# Fitting a helical minibinder to the loops of a willow yippee-like protein

How does a helix grip a patch made of loops? The site considered here, on a yippee-like protein from Salix (willow), mixes greasy leucines and cysteines with charged side chains and exposed backbone. A binder has to cover the greasy parts without stranding the polar groups, which give up their hydrogen bonds to water when buried.

The target, possibly one domain of the full protein: MGRVFLVELESAGGGYYRCRLCDTPLALADHLISDSFNCRKGKAYLFSKVVNISVGPPEERSMLSGMHTVEDILCCLCGQLLGWKYVSAHDKSQKYKEGKFVLERWRLSEVIAEHLNSDGHPGSSDGENP

The starting minibinder, 87 residues long: DEAIRSILRLMNAMVLFAESEKQEEEIIRMMREARKLLEKNPKAYKKVRRAVIKFLKKMSKKEREKVLRELKKKYPDLYREVKKALQ

In silico complex, binder last:
């Protein structure tokens, strides 16, 4: 995190996700743990690893799965709120989330592996949102 | 939404090819301010775009050419708009 050092994401065949607003790469599809999370506007995805983000201060939040301490996740370039990082879970059954990252799907665009050759496809690098 | 995306995509390309850390930090600050402003007031997009183009004109010719090449490759419509604005 010193100078903004954009991590390049290289897909092993699964594609990756970018910030919908500025196209900063954020997460490999291969690091998706679960697509069964929710946010106010739809689906949210749990990832084991994300890049090119900054986090806000820890806050306790009452979530559908119980109380958690979380940090907002922001795109390191444009500052778009992307989701939250689990710092701690109060419920023992939820501890598997600790240290993991939730990105709200509607804030992302997806680049599918077929579009990951050296120059990407103009205007359609998020293969699901033409 | 598309106007916001276009402006932020241009600034992302500018960050990629900024040759100094100070210039890079300035562009990122401009991106964040632009995002906040345009999410609240989309009508400001022309003013923001003008400021971004002014910054692009201040970048070196070498940096600017790299930005334009990236835009041409990834976002041909945006490339044409930016090239026209640089005239």
């Amino acid at each position: 995190m010193g100078r903004v050092f954009l991590v390049e994401l290289e897909s092993a065949g699964g594609g990756y996700y970018r910030c919908r607003l500025c196209d900063t790469p954020l997460a490999l599809a291969d690091h998706l743990i679960s697509d069964s999370f929710n946010c106010r506007k739809g689906k949210a995805y749990l990832f084991s690893k994300v890049v090119n983000i900054s986090v806000g201060p820890p806050e306790e939040r009452s979530m559908l799965s119980g109380m958690h301490t979380v940090e907002d996740i922001l795109c390191c370039l444009c500052g778009q709120l992307l989701g939250w990082k689990y710092v701690s879970a109060h419920d023992k059954s939820q501890k598997y989330k600790e240290g993991k990252f939730v990105l709200e799907r509607w804030r992302l665009s997806e680049v599918i592996a077929e579009h990951l050759n050296s120059d990407g496809h103009p205007g359609s690098s998020d293969g699901e949102n033409p | 939404d598309e106007a916001i995306r276009s402006i932020l995509r241009l600034m992302n390309a500018m960050v990629l090819f900024a040759e100094s850390e100070k210039q890079e930090e300035e562009i990122i600050r401009m991106m964040r301010e632009a995002r906040k402003l345009l999410e609240k007031n989309p009508k400001a997009y022309k003013k923001v775009r003008r400021a971004v183009i002014k910054f692009l004109k201040k970048m070196s010719k070498k940096e600017r050419e790299k930005v334009l090449r990236e835009l041409k490759k990834k976002y041909p419509d945006l490339y044409r708009e930016v090239k026209k604005a640089l005239q």

The binder faced the site mainly with helices 1 and 2, meeting two target loops, R20 to P25 and C76 to Q80. Each mutant was built on the best design so far, called the reference, and compared with it. Every structure and every effect on binding described here came from computation, not from an experiment.

## 1. L8A

Binder L8, on helix 1, rested against target L21 and C22. When introduced into this binder, L8A was predicted to impair binding. The mutant could not be placed on the target with confidence, so its contacts were unknown. Alanine lacks three of leucine's carbons and probably left that nonpolar patch uncovered.

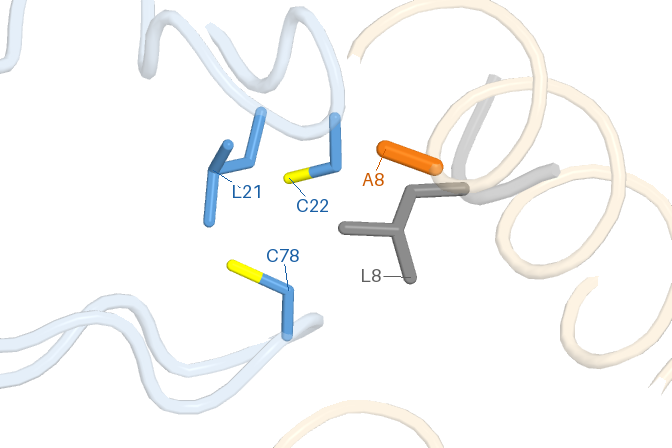
L8A beside target L21, C22 and C78, with the old side chain in gray, the new one in orange and target residues in blue. Throughout, dashed lines are the polar contacts of just the one model drawn; only those that persist from model to model count as bonds in the text.

## 2. D1N/R5Y

Binder D1, at the start of the chain, only grazed target R20. R5, on helix 1, hydrogen-bonded to the backbone of R20 and lay against L21. The predicted outcome for D1N/R5Y was a loss of affinity, with no reliable bound structure. R5Y was the likelier cause, since a rigid tyrosine cannot easily copy arginine's reach to a backbone oxygen, but neither mutation was tested alone.

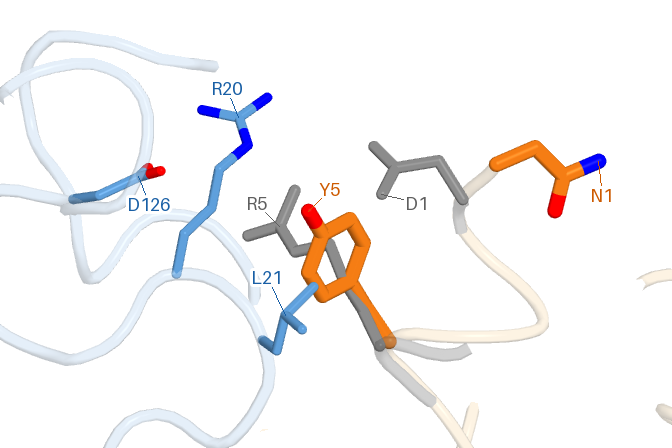
D1N/R5Y with target R20, L21 and D126.

## 3. R9K/R32M

Binder R9, on helix 1, formed a salt bridge with target D23, close to the like charge of target R18. R32, on helix 2, hydrogen-bonded to the backbone of C76 and L77 and touched C78. So, R9K/R32M versus the reference: the mutant was expected to bind more weakly, and its placement was uncertain. Lysine keeps the charge but offers fewer hydrogen bonds, while methionine's side chain donates none. Either could have been responsible.

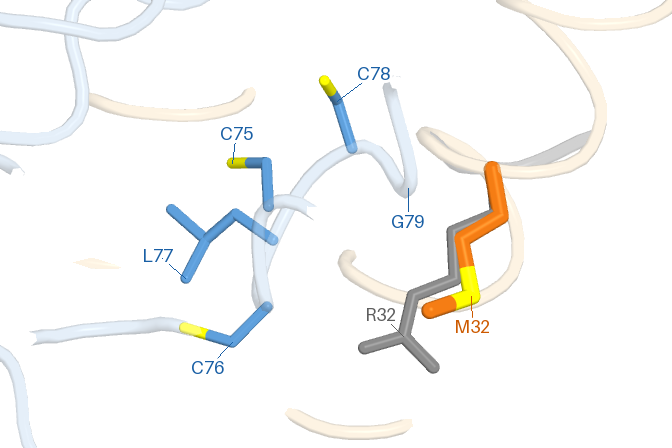
R32M with target residues C75 to G79.

## 4. R35F

Binder R35, on helix 2, lay across target L21, C78, G79 and Q80 and hydrogen-bonded to the backbone of C78. What R35F did, basically, was reduce predicted binding. No convincing complex emerged. Phenylalanine can cover nonpolar surface, but this spot seemed to need arginine's combination of a flexible stalk and a polar tip.

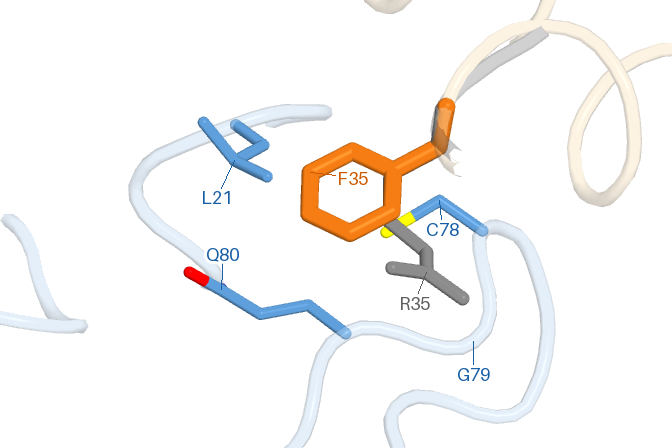
R35F with target L21, C78, G79 and Q80.

## 5. N12M/K74E

Binder N12, on helix 1, hydrogen-bonded to the backbone of target C22 and touched L77. K74, on helix 4, had no lasting target contact. Introduced together, N12M/K74E impaired binding in the prediction and left the binding mode unresolved. Methionine would forfeit the hydrogen bond, but the charge reversal at position 74 may also have contributed.

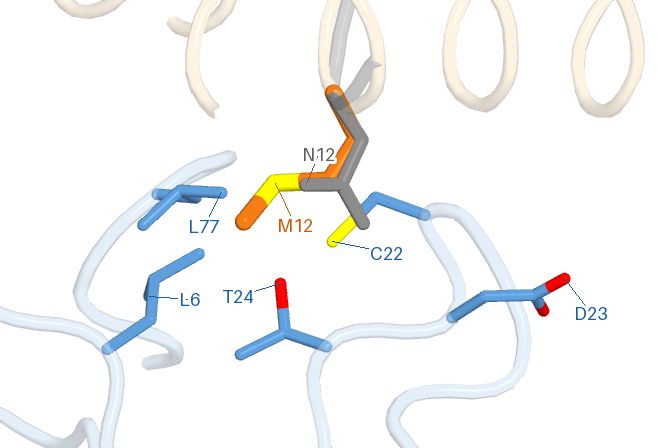
N12M with target L6, C22, D23, T24 and L77.

## 6. I28D

Binder I28, on helix 2, sat against target L77. For I28D, the computed result was a loss of affinity, without a trustworthy bound structure. Aspartate is short and charged, and pressing it against a leucine would probably strip away its water with nothing offered in return.

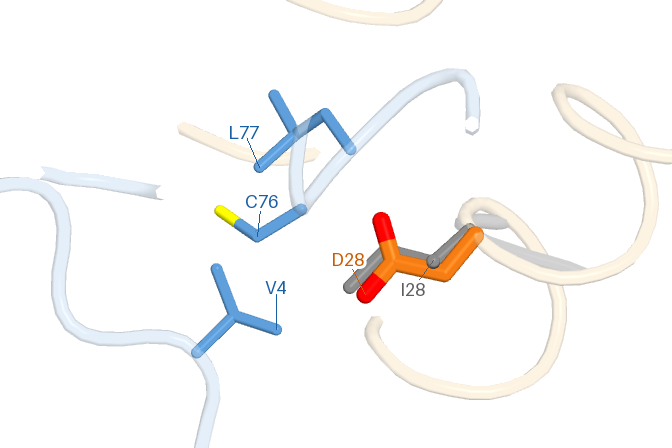
I28D with target V4, C76 and L77.

## 7. E25Q

Binder E25, on helix 2, made no persistent contact with the target. Set against the reference, the E25Q mutant was predicted to bind far more tightly, and it became the new reference.

Q25 made no persistent contact either. Elsewhere, binder N12 gained a hydrogen bond to target T24 and stopped touching L77. Removing one negative charge from an acidic stretch of helix may have helped it settle, but the contacts did not explain so large a gain.

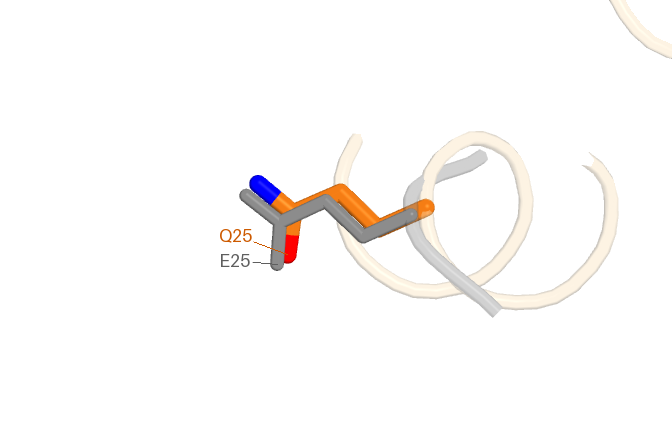
E25Q, with no target residue near enough to be shown.

## 8. Y45H

Binder Y45 lay on helix 3, with no regular target contact. The effect of Y45H was a large drop in predicted binding. The histidine also stayed clear of the target, and the only contact change was that binder N12 touched target L77 again. That left the loss unexplained.

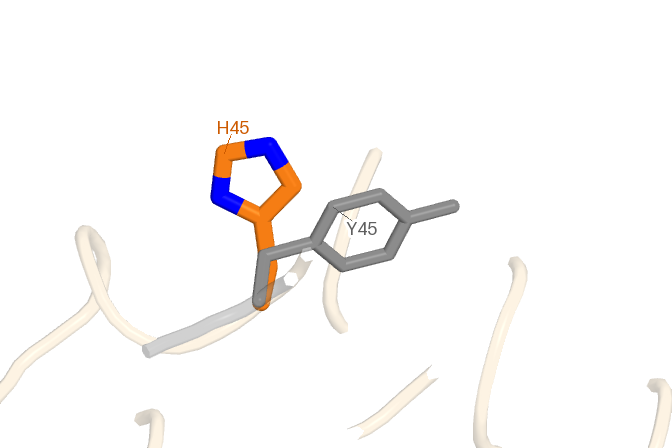
Y45H, with no target residue in close range.

## 9. N12R/E24R

In the reference, binder N12 hydrogen-bonded to target T24 and the backbone of C22, while E24, on helix 2, formed a salt bridge with target R3. When introduced into this binder, N12R/E24R was predicted to improve binding, and both mutations were carried forward alongside E25Q.

R12 gave up the C22 bond but kept one to T24, and it lay against D23, T24 and L77. R24 lost the salt bridge and met target F5, as did binder V15. Binder A18 lost its backbone hydrogen bond to R3, and binder R9 no longer sat close to target R18. The longer side chain at position 12 plausibly helped by spanning both loops, though the credit could not be divided between the two mutations.

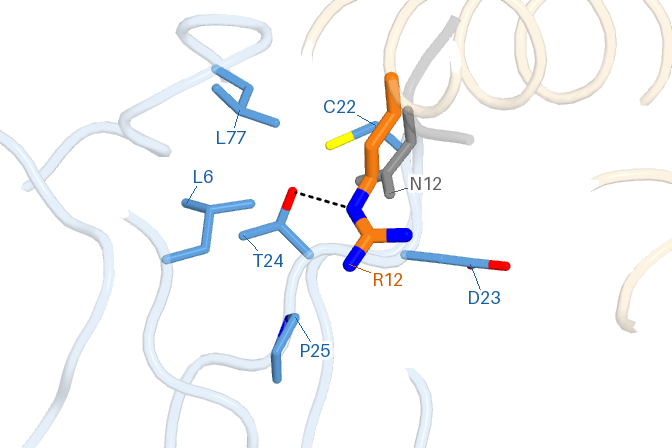
N12R with target L6, C22, D23, T24, P25 and L77.

## 10. K66R

Binder K66, on helix 4, had no sustained contact with the target. The prediction for K66R was essentially no change in affinity, so the reference stood. R66 found no partner, although binder Y75 now leaned on target D23. Exchanging two positive side chains away from the site apparently mattered little.

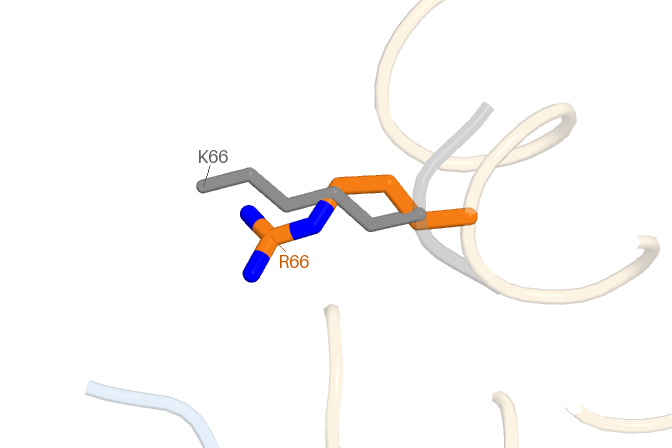
K66R, with no target residue close enough to draw.

## 11. K58R

Binder K58, on helix 3, likewise lay outside the interface. So, K58R versus the reference: the two were expected to bind about equally. The contacts were unchanged, as might be expected of a swap that preserves charge, and the mutation was not kept.

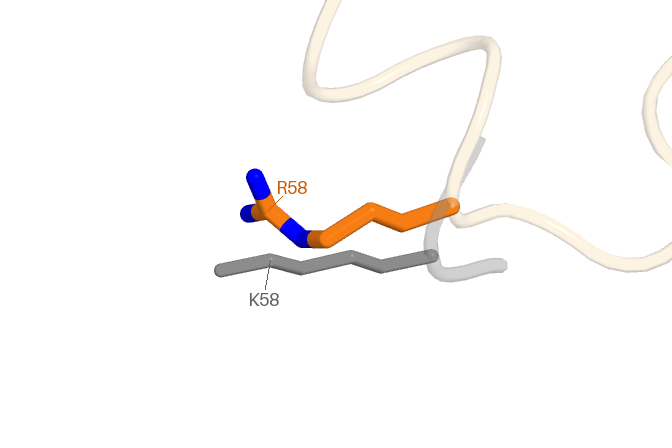
K58R, with no target residue nearby.

## 12. R12W/I28M

Binder R12 touched target D23, T24 and L77 and hydrogen-bonded to T24, while I28 met L77 from the other helix. What R12W/I28M did was sharply reduce predicted binding, leaving no dependable model of the complex. A bulky, rigid tryptophan may not fit where arginine could bend, and methionine may cover L77 less snugly than isoleucine. Their separate effects were unknown.

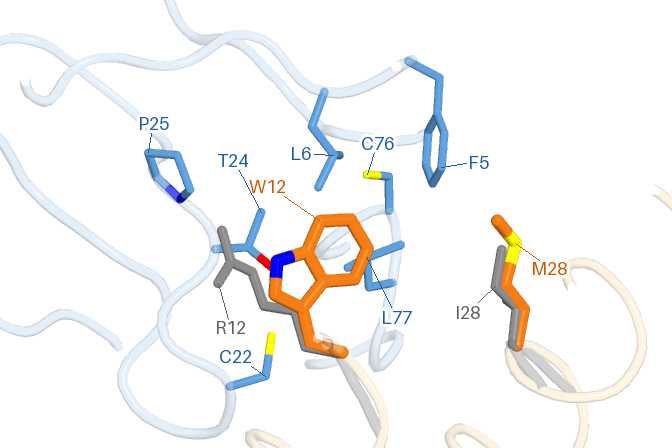
R12W/I28M with target F5, L6, C22, T24, P25, C76 and L77.

## 13. E70Y

Binder E70, on helix 4, had no stable target contact. Placed in this binder, E70Y had no appreciable effect on predicted binding and was not retained.

Y70 did not engage the target, but the edge of the interface rearranged. Binder V15 and R24 left target F5, binder E21 touched R3 and hydrogen-bonded to the backbone of V4, and binder I28 reached V4. These contacts near the target's N-terminus looked interchangeable.

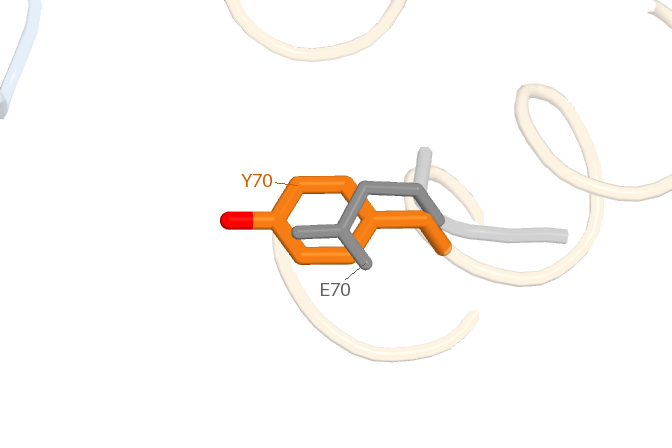
E70Y, with no target residue near enough to be shown.

## 14. R12V

Here binder R12, which spanned target D23, T24 and L77, was changed on its own. The predicted outcome for R12V was a large loss of affinity, and the reference was kept.

V12 touched C22 and L77 but lost D23 and T24, including the hydrogen bond. The binder shifted on the target, with its M31 leaving C22 and its V15 and R24 leaving F5. Valine is short, has no polar tip and is a poor helix former. Since the mutants carrying methionine or tryptophan here also lost ground, the position probably needs a hydrogen-bonding side chain as well as nonpolar contact.

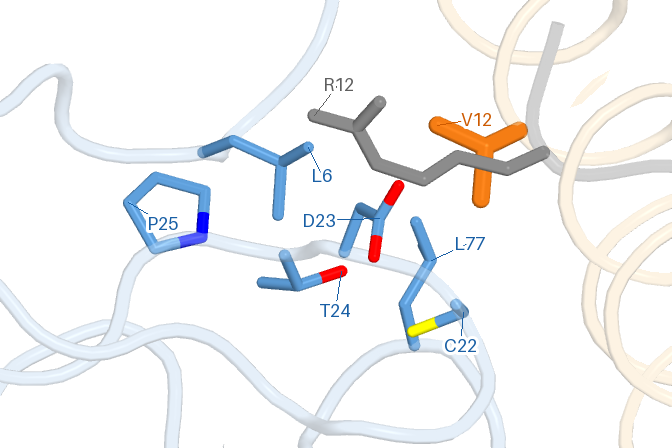
R12V with target L6, C22, D23, T24, P25 and L77.

## 15. Y45H

Y45H was tried again, now on the reference carrying N12R/E24R, where binder Y45 still lay away from the target. Mutant versus reference: they were predicted to bind about the same, and the tyrosine stayed.

H45 formed no steady contact, and binder R5 lost its hydrogen bond to the backbone of target R20. The same mutation had been very costly in mutant 8. Perhaps the newer interface tolerated disturbance better, but the contacts did not show why.

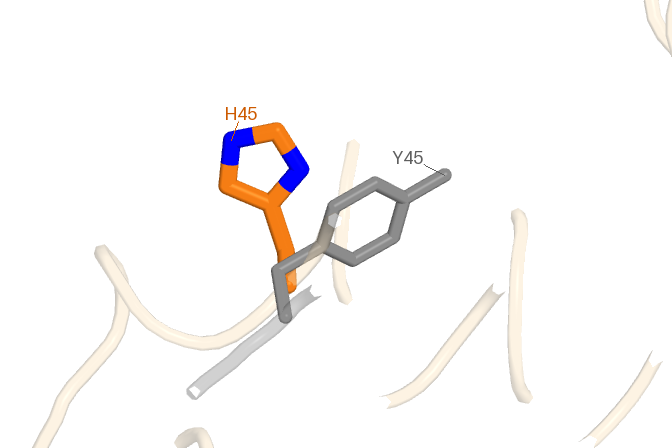
Y45H in the newer reference, with no target residue in close range.

## 16. I53M/E70Y

Neither binder I53, on helix 3, nor E70 had a lasting target contact. What I53M/E70Y did, basically, was leave predicted binding as it was, and the pair was set aside. Neither new side chain engaged the target. Binder V15 and R24 again let go of target F5, suggesting that those contacts were dispensable.

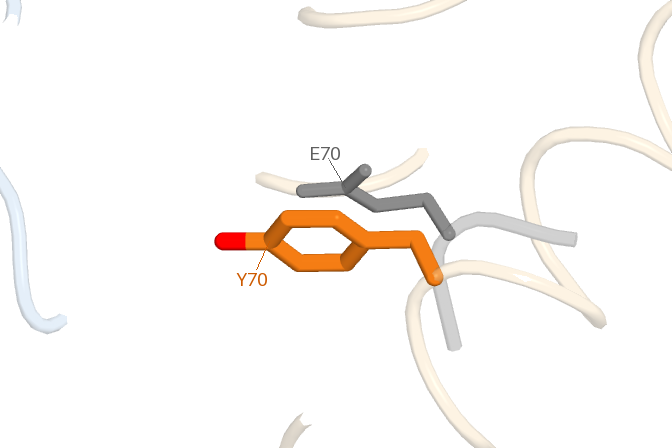
E70Y in the double mutant, with no target residue close enough to draw.

## 17. I53M

Binder I53, outside the interface, was next changed alone. When introduced into this binder, I53M was predicted to have no real effect on binding. No contacts changed, and the reference stood. One sizeable nonpolar side chain could apparently substitute for another here.

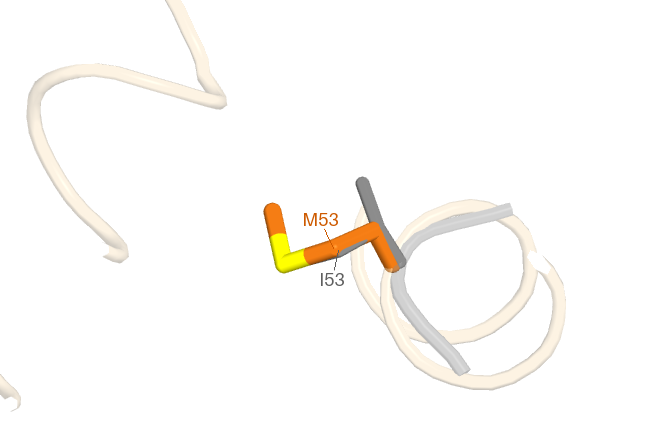
I53M, with no target residue nearby.

## 18. A18S

Binder A18, in the loop between helices 1 and 2, had made no steady contact since losing target R3 in mutant 9. For A18S, the computed affinity was about unchanged, so the mutation was not adopted. Serine's added hydroxyl found no lasting partner on the target.

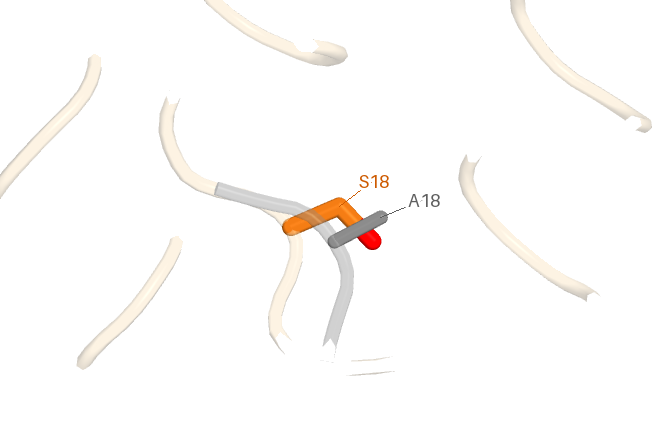
A18S, with no target residue near enough to be shown.

## What this target wants

The best design was mutant 9, which differed from the start by N12R/E24R/E25Q. Its interface was modelled with confidence, and it was predicted to bind far better than the starting binder.

Its sequence: DEAIRSILRLMRAMVLFAESEKQRQEIIRMMREARKLLEKNPKAYKKVRRAVIKFLKKMSKKEREKVLRELKKKYPDLYREVKKALQ

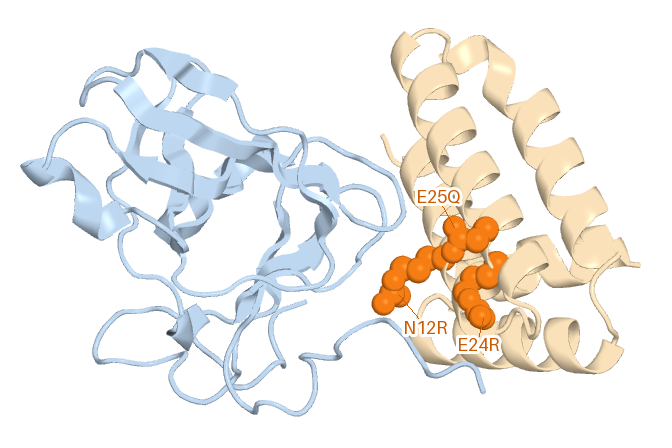
The whole final complex, with the target in pale blue, the binder in pale orange and the side chains that differ from the start as orange spheres.

The predictions favored a nonpolar center, with binder L8, I28 and M31 covering target L21, C22, L77 and C78. Shrinking L8 or putting a charge at position 28 was unfavorable, while M31 was never varied.

Around that center, they favored arginines, whose stalks can cover surface while their tips bind polar groups. Binder R5, R32 and R35 reached the target backbone at R20, C76 to L77 and C78 to G79, respectively. R9 paired with target D23, and R12 bridged the two loops while bonding to T24. Only R12 and R35 were replaced singly, so their case was the strongest. At the rim, binder Y75 hydrogen-bonded to target D23 and K74 paired with E10, while the contacts with F5 appeared optional.

Away from the site, the predictions favored glutamine over glutamate at binder position 25, for unclear reasons. Most other distant mutations were neutral, although Y45H depended on its background. Above all, they argued against trading the binder's hydrogen-bonding side chains at these loops for greasy or aromatic ones.